# Fitting a minibinder to the SidD carrier domain

A phenylalanine sits on a helix of the carrier domain of SidD, a nonribosomal peptide synthetase from Aspergillus fumigatus, offering a broad, nonpolar ring to an approaching protein. That domain is our target, and the approaching protein is a 94-residue helical minibinder. All structures and binding effects here are computed, with none measured in the lab.

Target sequence: RELSDLERRLRQAWSQTLKLQACSIRLQDNFFALGGDSLTAMKLVSVCRSQGLDLSVTSMFSNPTLSAMASVVRICD

Starting binder: SFEEYKRLYKKALKRLMERIEKEKEKHPKLVKEARKYKEESLKILEKGPLTEESAERLLVHFPAIIMIVSSINPELFEFAKELLEPLENAYREL

In silico complex, binder last:
């Protein structure tokens, strides 16, 4: 299926944080299985915030795949 | 406040490490690794008043402990995530 706008935006943030090409990141991929750790998790939170997206490390642990994480990320007003 | 965050962090770290130490007989290497992050966190906490930078560094260390022990058992992993949530909320308010 096609990525939603939010999924596409989150994939770009993953790409920047993990230093991977966005096209190699799939909806079922696990952030931590792709090499994410506590440092990159905090970096992802920061990158998302700069794009108007609210994400917490706690929610990343509970929703580590791109699709699951996109379902819990919030747009900041 | 930085003081409230520091107080909450110390309490959460103590509770997490107490639970992790119960696993030392079955998982001695993982517990030893978790202790390293505990000691680094304590160094930051004892150094003086927290700054935005040191408060952020603490919030890198706590999830690192969680990642180390995530495979020990699901109940410990859920407990650790429950301890992290209030710390993130407090940090967000700084």
């Amino acid at each position: 299926r096609e990525l939603s706008d939010l999924e596409r935006r989150l994939r770009q943030a993953w790409s920047q944080t993990l230093k991977l090409q966005a096209c190699s990141i799939r909806l079922q991929d696990n952030f931590f299985a792709l090499g994410g750790d506590s440092l990159t998790a905090m970096k992802l939170v920061s990158v998302c915030r700069s794009q108007g997206l609210d994400l917490s490390v706690t929610s990343m642990f509970s929703n580590p795949t791109l699709s699951a994480m996109a379902s819990v990320v919030r747009i900041c007003d | 406040s930085f003081e409230e965050y520091k107080r909450l962090y110390k309490k959460a770290l103590k509770r997490l490490m107490e639970r992790i130490e119960k696993e030392k007989e079955k998982h001695p290497k993982l517990v030893k690794e978790a202790r390293k992050y505990k000691e680094e966190s304590l160094k930051i906490l004892e150094k003086g008043p927290l700054t935005e930078e040191s408060a952020e560094r603490l919030l890198v260390h706590f999830p690192a402990i969680i990642m180390i022990v995530s495979s020990i058992n699901p109940e410990l992993f859920e407990f650790a995530k429950e301890l992290l949530e209030p710390l993130e909320n407090a940090y967000r308010e700084l």

The phenylalanine is target F61, initially surrounded by binder P63, I66 and M67 from helix 3 and F77, K81 and L84 from helix 4. Helix 3 also meets target S38, L39 and M42, while helix 4 reaches target S56, V57 and T58. Each variant is built on and compared with the incumbent, the best design so far. Substitutions are always in the binder.

## Helix 3, from target M42 to F61

What do E56→Y and I66→V, both on helix 3, do together?

Prediction: The pair is expected to be neutral, and neither is kept. Tyrosine rests against target M42, which the glutamate only grazed, and the smaller valine still reaches target F61. Elsewhere, binder L84 loses contact with target V57.

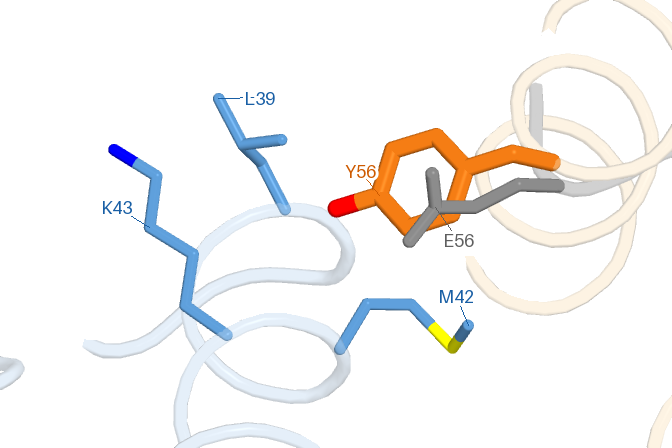
E56→Y beside target L39, M42 and K43, with the old side chain gray, the new one orange and target residues blue. Throughout, dashed lines are the polar contacts of just the one model drawn; the text counts only contacts that most of the models share.

How about E56→F, paired with V31→T on helix 2?

Prediction: The modelled interaction gets weaker, so the starting design stays. Binder V31 had no consistent contact with the target, and E56 only brushed target M42. The variant cannot be placed reliably, leaving no contacts to explain the loss.

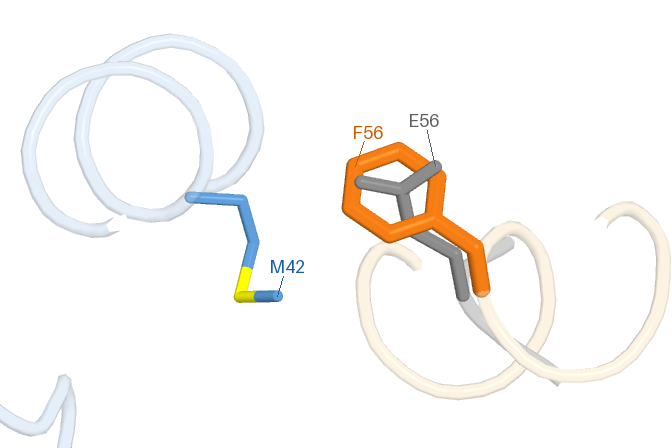
E56→F near target M42.

What happens when P63→I accompanies I66→V?

Prediction: The modelled interaction gets much stronger, and both substitutions enter the new incumbent. Proline touched target V57 and F61; isoleucine keeps these and adds target S38 and M42. Binder V66 stays on target F61, and binder Y91 gains target M42, although binder M67 and L84 lose target S38 and V57, respectively. Isoleucine plausibly fills this largely nonpolar surface better while restoring the backbone NH that proline denies a helix, but the gain belongs to the pair.

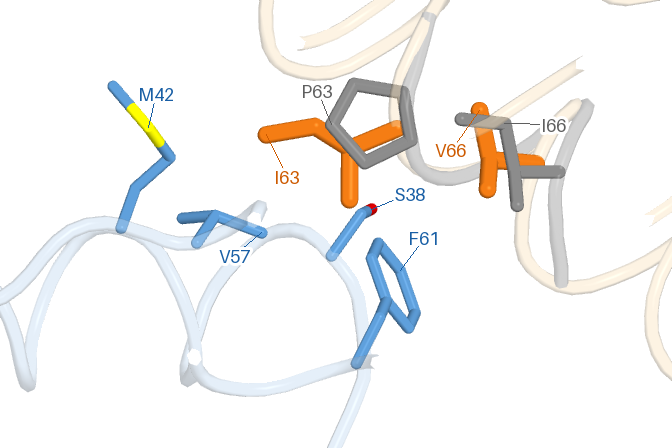
P63→I and I66→V with target S38, M42, V57 and F61.

## Around target S62, S38 and T58

What does reversing a charge on helix 4 with K81→E do?

Prediction: It is expected to hurt badly and is dropped. Lysine lay against target F61 and hydrogen-bonded to target S62, whereas glutamate hardly reaches either. Binder L84 also loses target T58. Lysine probably suits this spot because its long hydrocarbon stem can cover the ring while its amine reaches the serine.

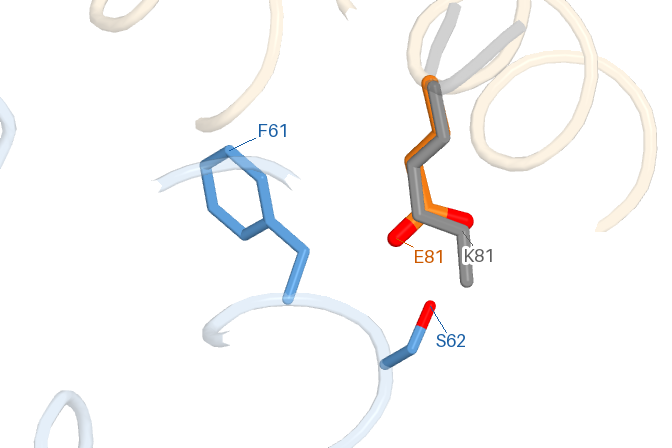
K81→E beside target F61 and S62.

How do E56→K and A64→T fare on helix 3?

Prediction: They are predicted to be tolerated, with no gain to carry forward. Lysine, like glutamate, only skims target M42. Threonine turns alanine's glancing contact with target S38 into a hydrogen bond, while binder V60 loses its packing against target S38 and M42.

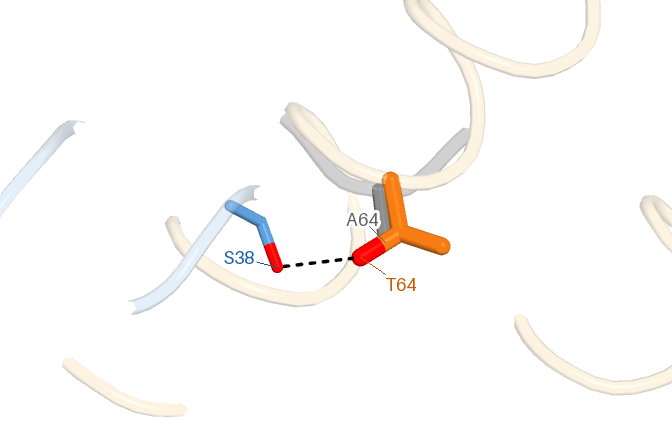
A64→T next to target S38.

What follows from shortening an acid on helix 4 with E88→D?

Prediction: This variant is predicted to bind far more weakly, and E88 stays. Glutamate nestles against target S56 and V57, accepts hydrogen bonds from the backbone of target V57 and T58, and bonds to that threonine's side chain. Aspartate keeps only the backbone bonds, and binder L84 loses target T58. Since the charge is unchanged, reach seems to matter.

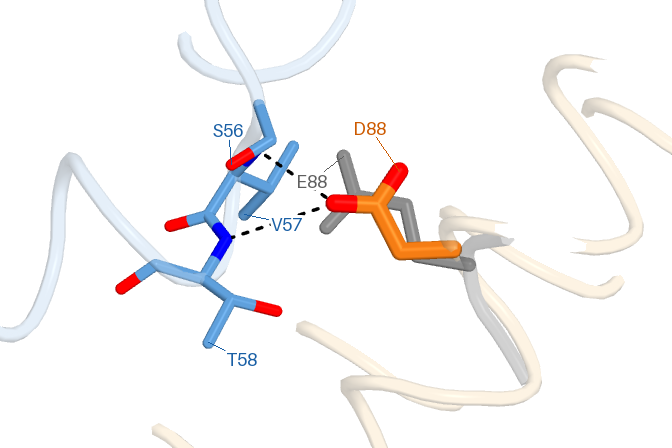
E88→D with target S56, V57 and T58.

And trimming a carbon from helix 3 with I63→V?

Prediction: The modelled interaction weakens, so isoleucine remains. Valine still meets target S38, V57 and F61 but falls short of target M42. Although binder M67 regains target S38, the result suggests that spanning the surface from phenylalanine to methionine is part of isoleucine's value.

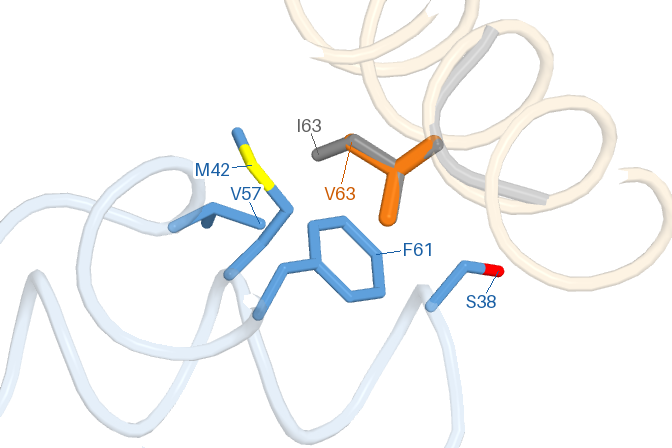
I63→V among target S38, M42, V57 and F61.

What does A64→S do on its own?

Prediction: It is predicted to be beneficial, and S64 joins the incumbent. Serine hydrogen-bonds to target S38, which alanine scarcely touched, while binder V60 gives up packing against target S38 and M42. Pairing two hydroxyls is a plausible benefit, yet threonine bonded to the same residue without a gain. Its extra methyl group, or the accompanying E56→K, may have offset the benefit.

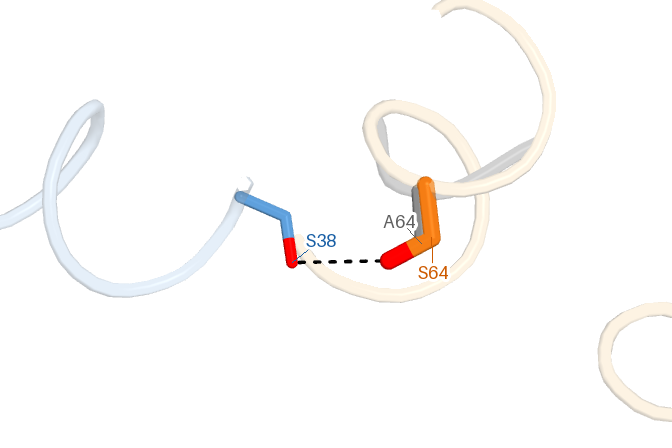
A64→S next to target S38.

## The nonpolar face of target M42, V57 and F61

What comes of combining L59→M and I63→K on helix 3?

Prediction: The combination is predicted to be highly damaging and is set aside. In the incumbent, both positions touch target M42, and binder I63 also meets target S38, V57 and F61. The variant has no trustworthy bound arrangement. Burying lysine's charge there could be costly, though the methionine's share is unknown.

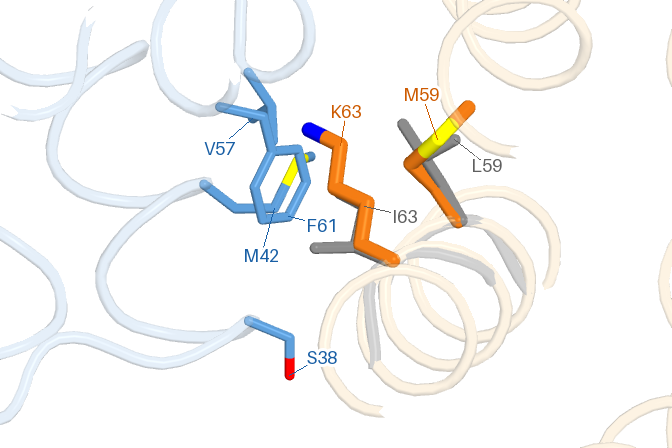
I63→K and L59→M laid onto the incumbent's pose, with target S38, M42, V57 and F61.

What if two leucines become aromatic, through L59→Y and L84→F?

Prediction: The modelled interaction gets much weaker, and both leucines stay. Tyrosine keeps the contact with target M42, and phenylalanine adds target V57 to T58 and F61. However, binder I63 loses target F61, and binder R92 loses a hydrogen bond that the incumbent makes to the backbone of target L55. The larger rings may disturb neighboring packing, but neither can be blamed alone.

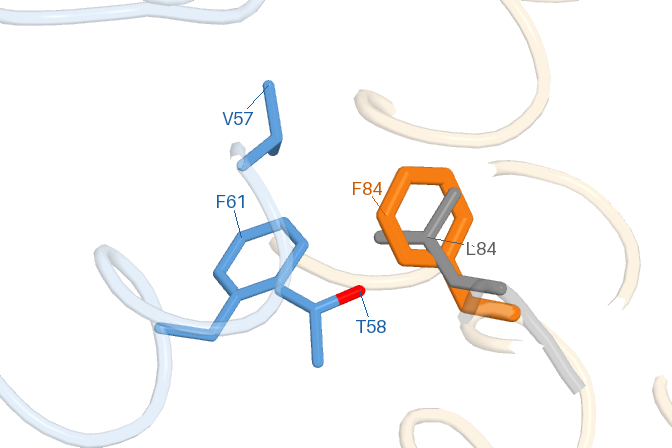
L84→F with target V57, T58 and F61.

How does the design respond to M67→S on helix 3?

Prediction: Binding is expected to be far weaker, so methionine is retained. Its long, flexible side chain lies across target F32, D37 and F61, while serine reaches only the last of these. A short polar group apparently cannot replace that nonpolar bridge between two rings.

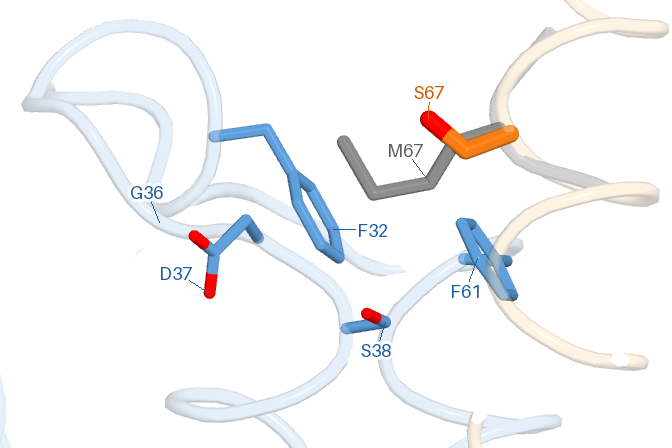
M67→S with target F32, G36, D37, S38 and F61.

And serine on helix 4, with L84→S?

Prediction: This substitution is predicted to be strongly deleterious and is not kept. Leucine sits against target T58 and F61, which serine merely grazes. Binder V60 and M67 both pick up target S38, but that seems a poor trade for the lost nonpolar cover.

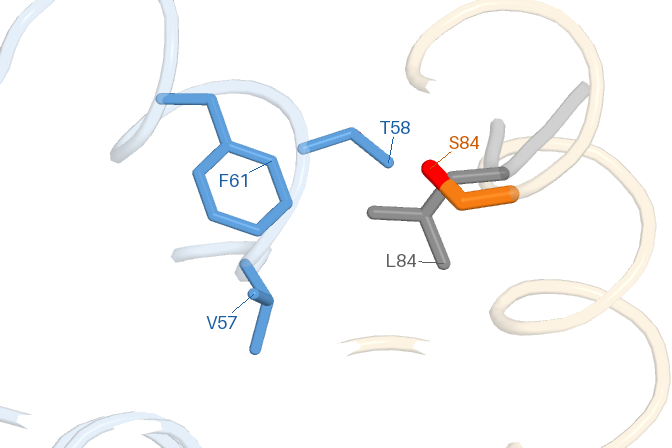
L84→S beside target V57, T58 and F61.

What does an aromatic ring do alone, in L59→F?

Prediction: The modelled interaction is essentially unchanged, and the incumbent keeps L59. Either side chain leans on target M42, so there appears to be room for a ring. The bond from binder R92 to the backbone of target L55 disappears here too, suggesting that its loss alone does not explain the result for the double aromatic variant.

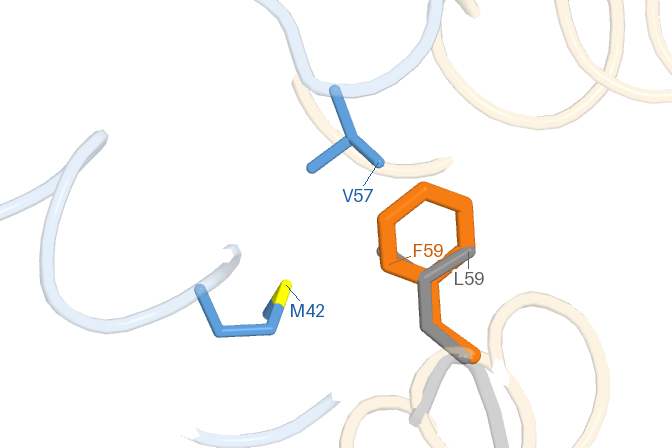
L59→F near target M42 and V57.

## Helix 4 along the target surface

What is the effect of F77→K together with E88→W?

Prediction: The pair is expected to hurt greatly and is discarded. Lysine barely reaches target F61, where phenylalanine made steady contact. Tryptophan spreads over target M42, V45, S56 and V57 but makes none of glutamate's hydrogen bonds. Binder V60 gains target M42 and binder M67 gains target S38, while binder R92 loses its backbone bond. The added packing does not appear to repay these losses, and either substitution could be responsible.

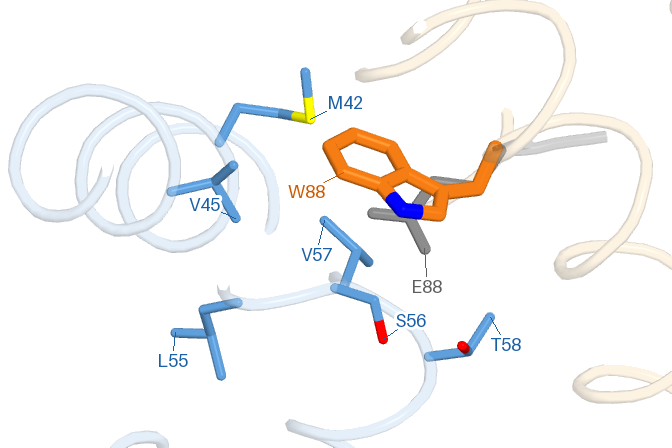
E88→W with target M42, V45, L55, S56, V57 and T58.

Near the binder's C-terminus, what does Y91→K do?

Prediction: The variant is predicted to bind more weakly, so tyrosine stays. Its ring rests on target M42, whereas lysine finds no lasting partner. Binder E56 now contacts that methionine, but probably cannot replace an aromatic face, which pairs well with a sulfur-containing side chain.

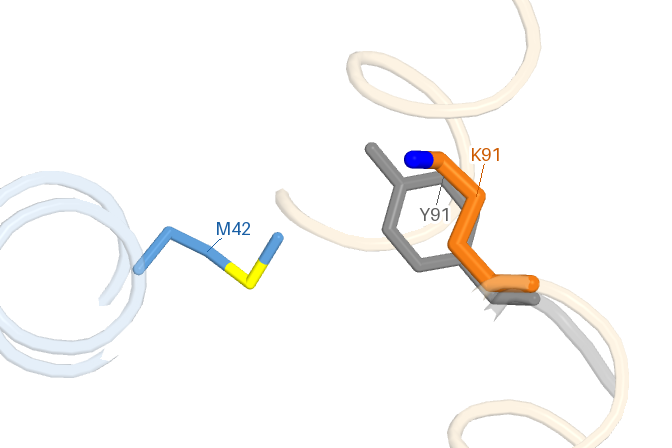
Y91→K near target M42.

How does a nonpolar side chain fare in E88→L?

Prediction: The modelled interaction becomes far weaker, and E88 is retained. Leucine touches only target V57, giving up target S56 and all of glutamate's hydrogen bonds. Binder R92 also loses its backbone bond, although binder E85 bonds to target T58 and binder M67 gains target S38. Together with the aspartate result, this suggests that the site favors a hydrogen-bond acceptor on a sufficiently long stem.

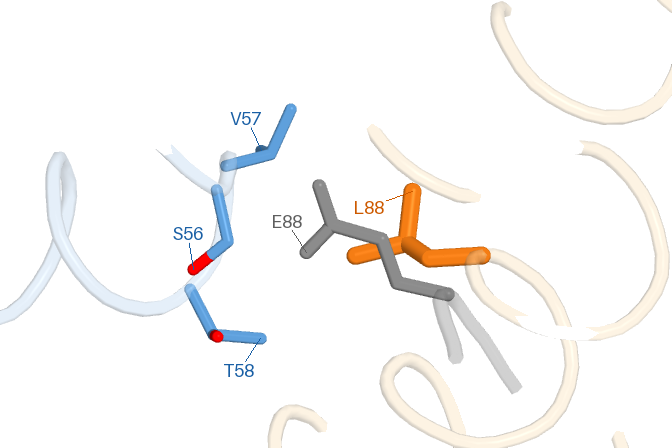
E88→L with target S56, V57 and T58.

## Around target L39 and back to F61

What happens with V60→W on helix 3?

Prediction: It is predicted to be deleterious, and valine remains. The incumbent's valine contacts only target L39, while tryptophan also covers target S38 and M42. Binder M67 gains target S38, but binder Y91 loses target M42. The bulky ring may compete with the tyrosine for that methionine.

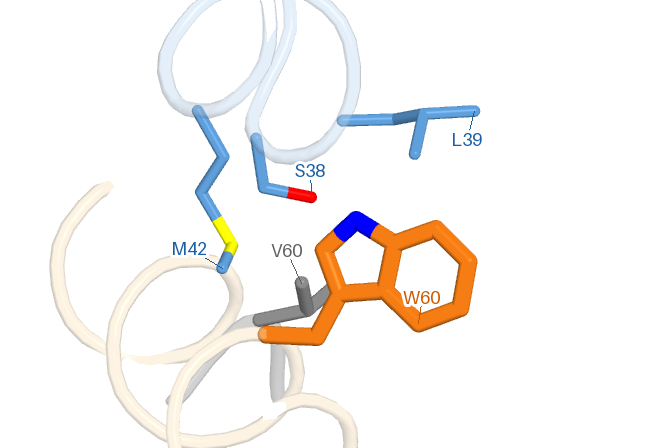
V60→W beside target S38, L39 and M42.

What about V60→G combined with K81→Y?

Prediction: Much weaker binding is expected, and neither substitution is adopted. Valine had contacted target L39, and lysine target F61 and S62, but the variant's placement is too uncertain to read new contacts. Glycine may loosen helix 3, and tyrosine may fit poorly in lysine's space; the two effects cannot be separated.

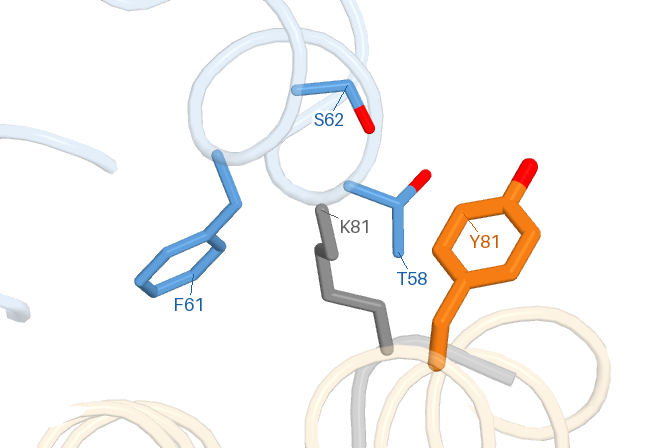
K81→Y with target T58, F61 and S62.

## The whole interface

The best design of the series carries P63→I, A64→S and I66→V. It is predicted to bind far more tightly than the start, and its interface is modelled with confidence.

Final binder: SFEEYKRLYKKALKRLMERIEKEKEKHPKLVKEARKYKEESLKILEKGPLTEESAERLLVHFISIVMIVSSINPELFEFAKELLEPLENAYREL

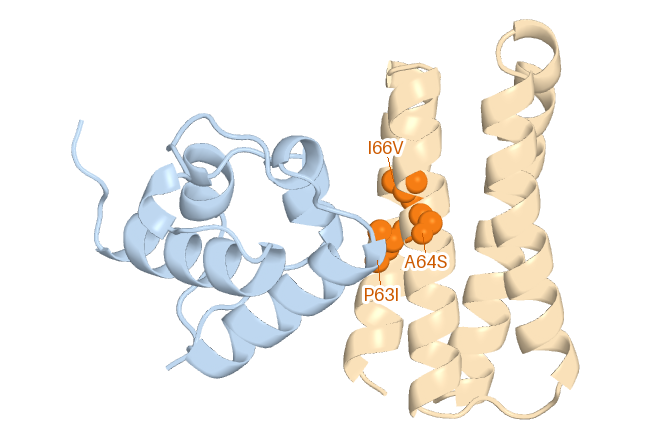
The final complex, with the target pale blue, the binder pale orange and side chains that differ from the start as orange spheres.

The predictions favor a binder that wraps target F61 in nonpolar side chains and extends that cover to target M42. Isoleucine at binder position 63 spans both, methionine at 67 links the ring to target F32, leucine at 84 covers it beside target T58, and tyrosine at 91 rests on target M42. Binder V66 and F77 complete the wrap, though neither is tested alone. Position 59 accepts leucine or phenylalanine.

Around this core, the favored polar groups have particular lengths: glutamate at binder position 88 for the backbone of target V57 and T58, lysine at 81 for target S62, and a small serine at 64 for target S38.

The predictions argue against shrinking binder residues 63, 67 or 84, reversing the charge at 81, shortening or removing the acid at 88, and placing lysine at 91 or tryptophan at 60. Extra bulk is best avoided wherever it costs the packing and hydrogen bonds that carry the interface.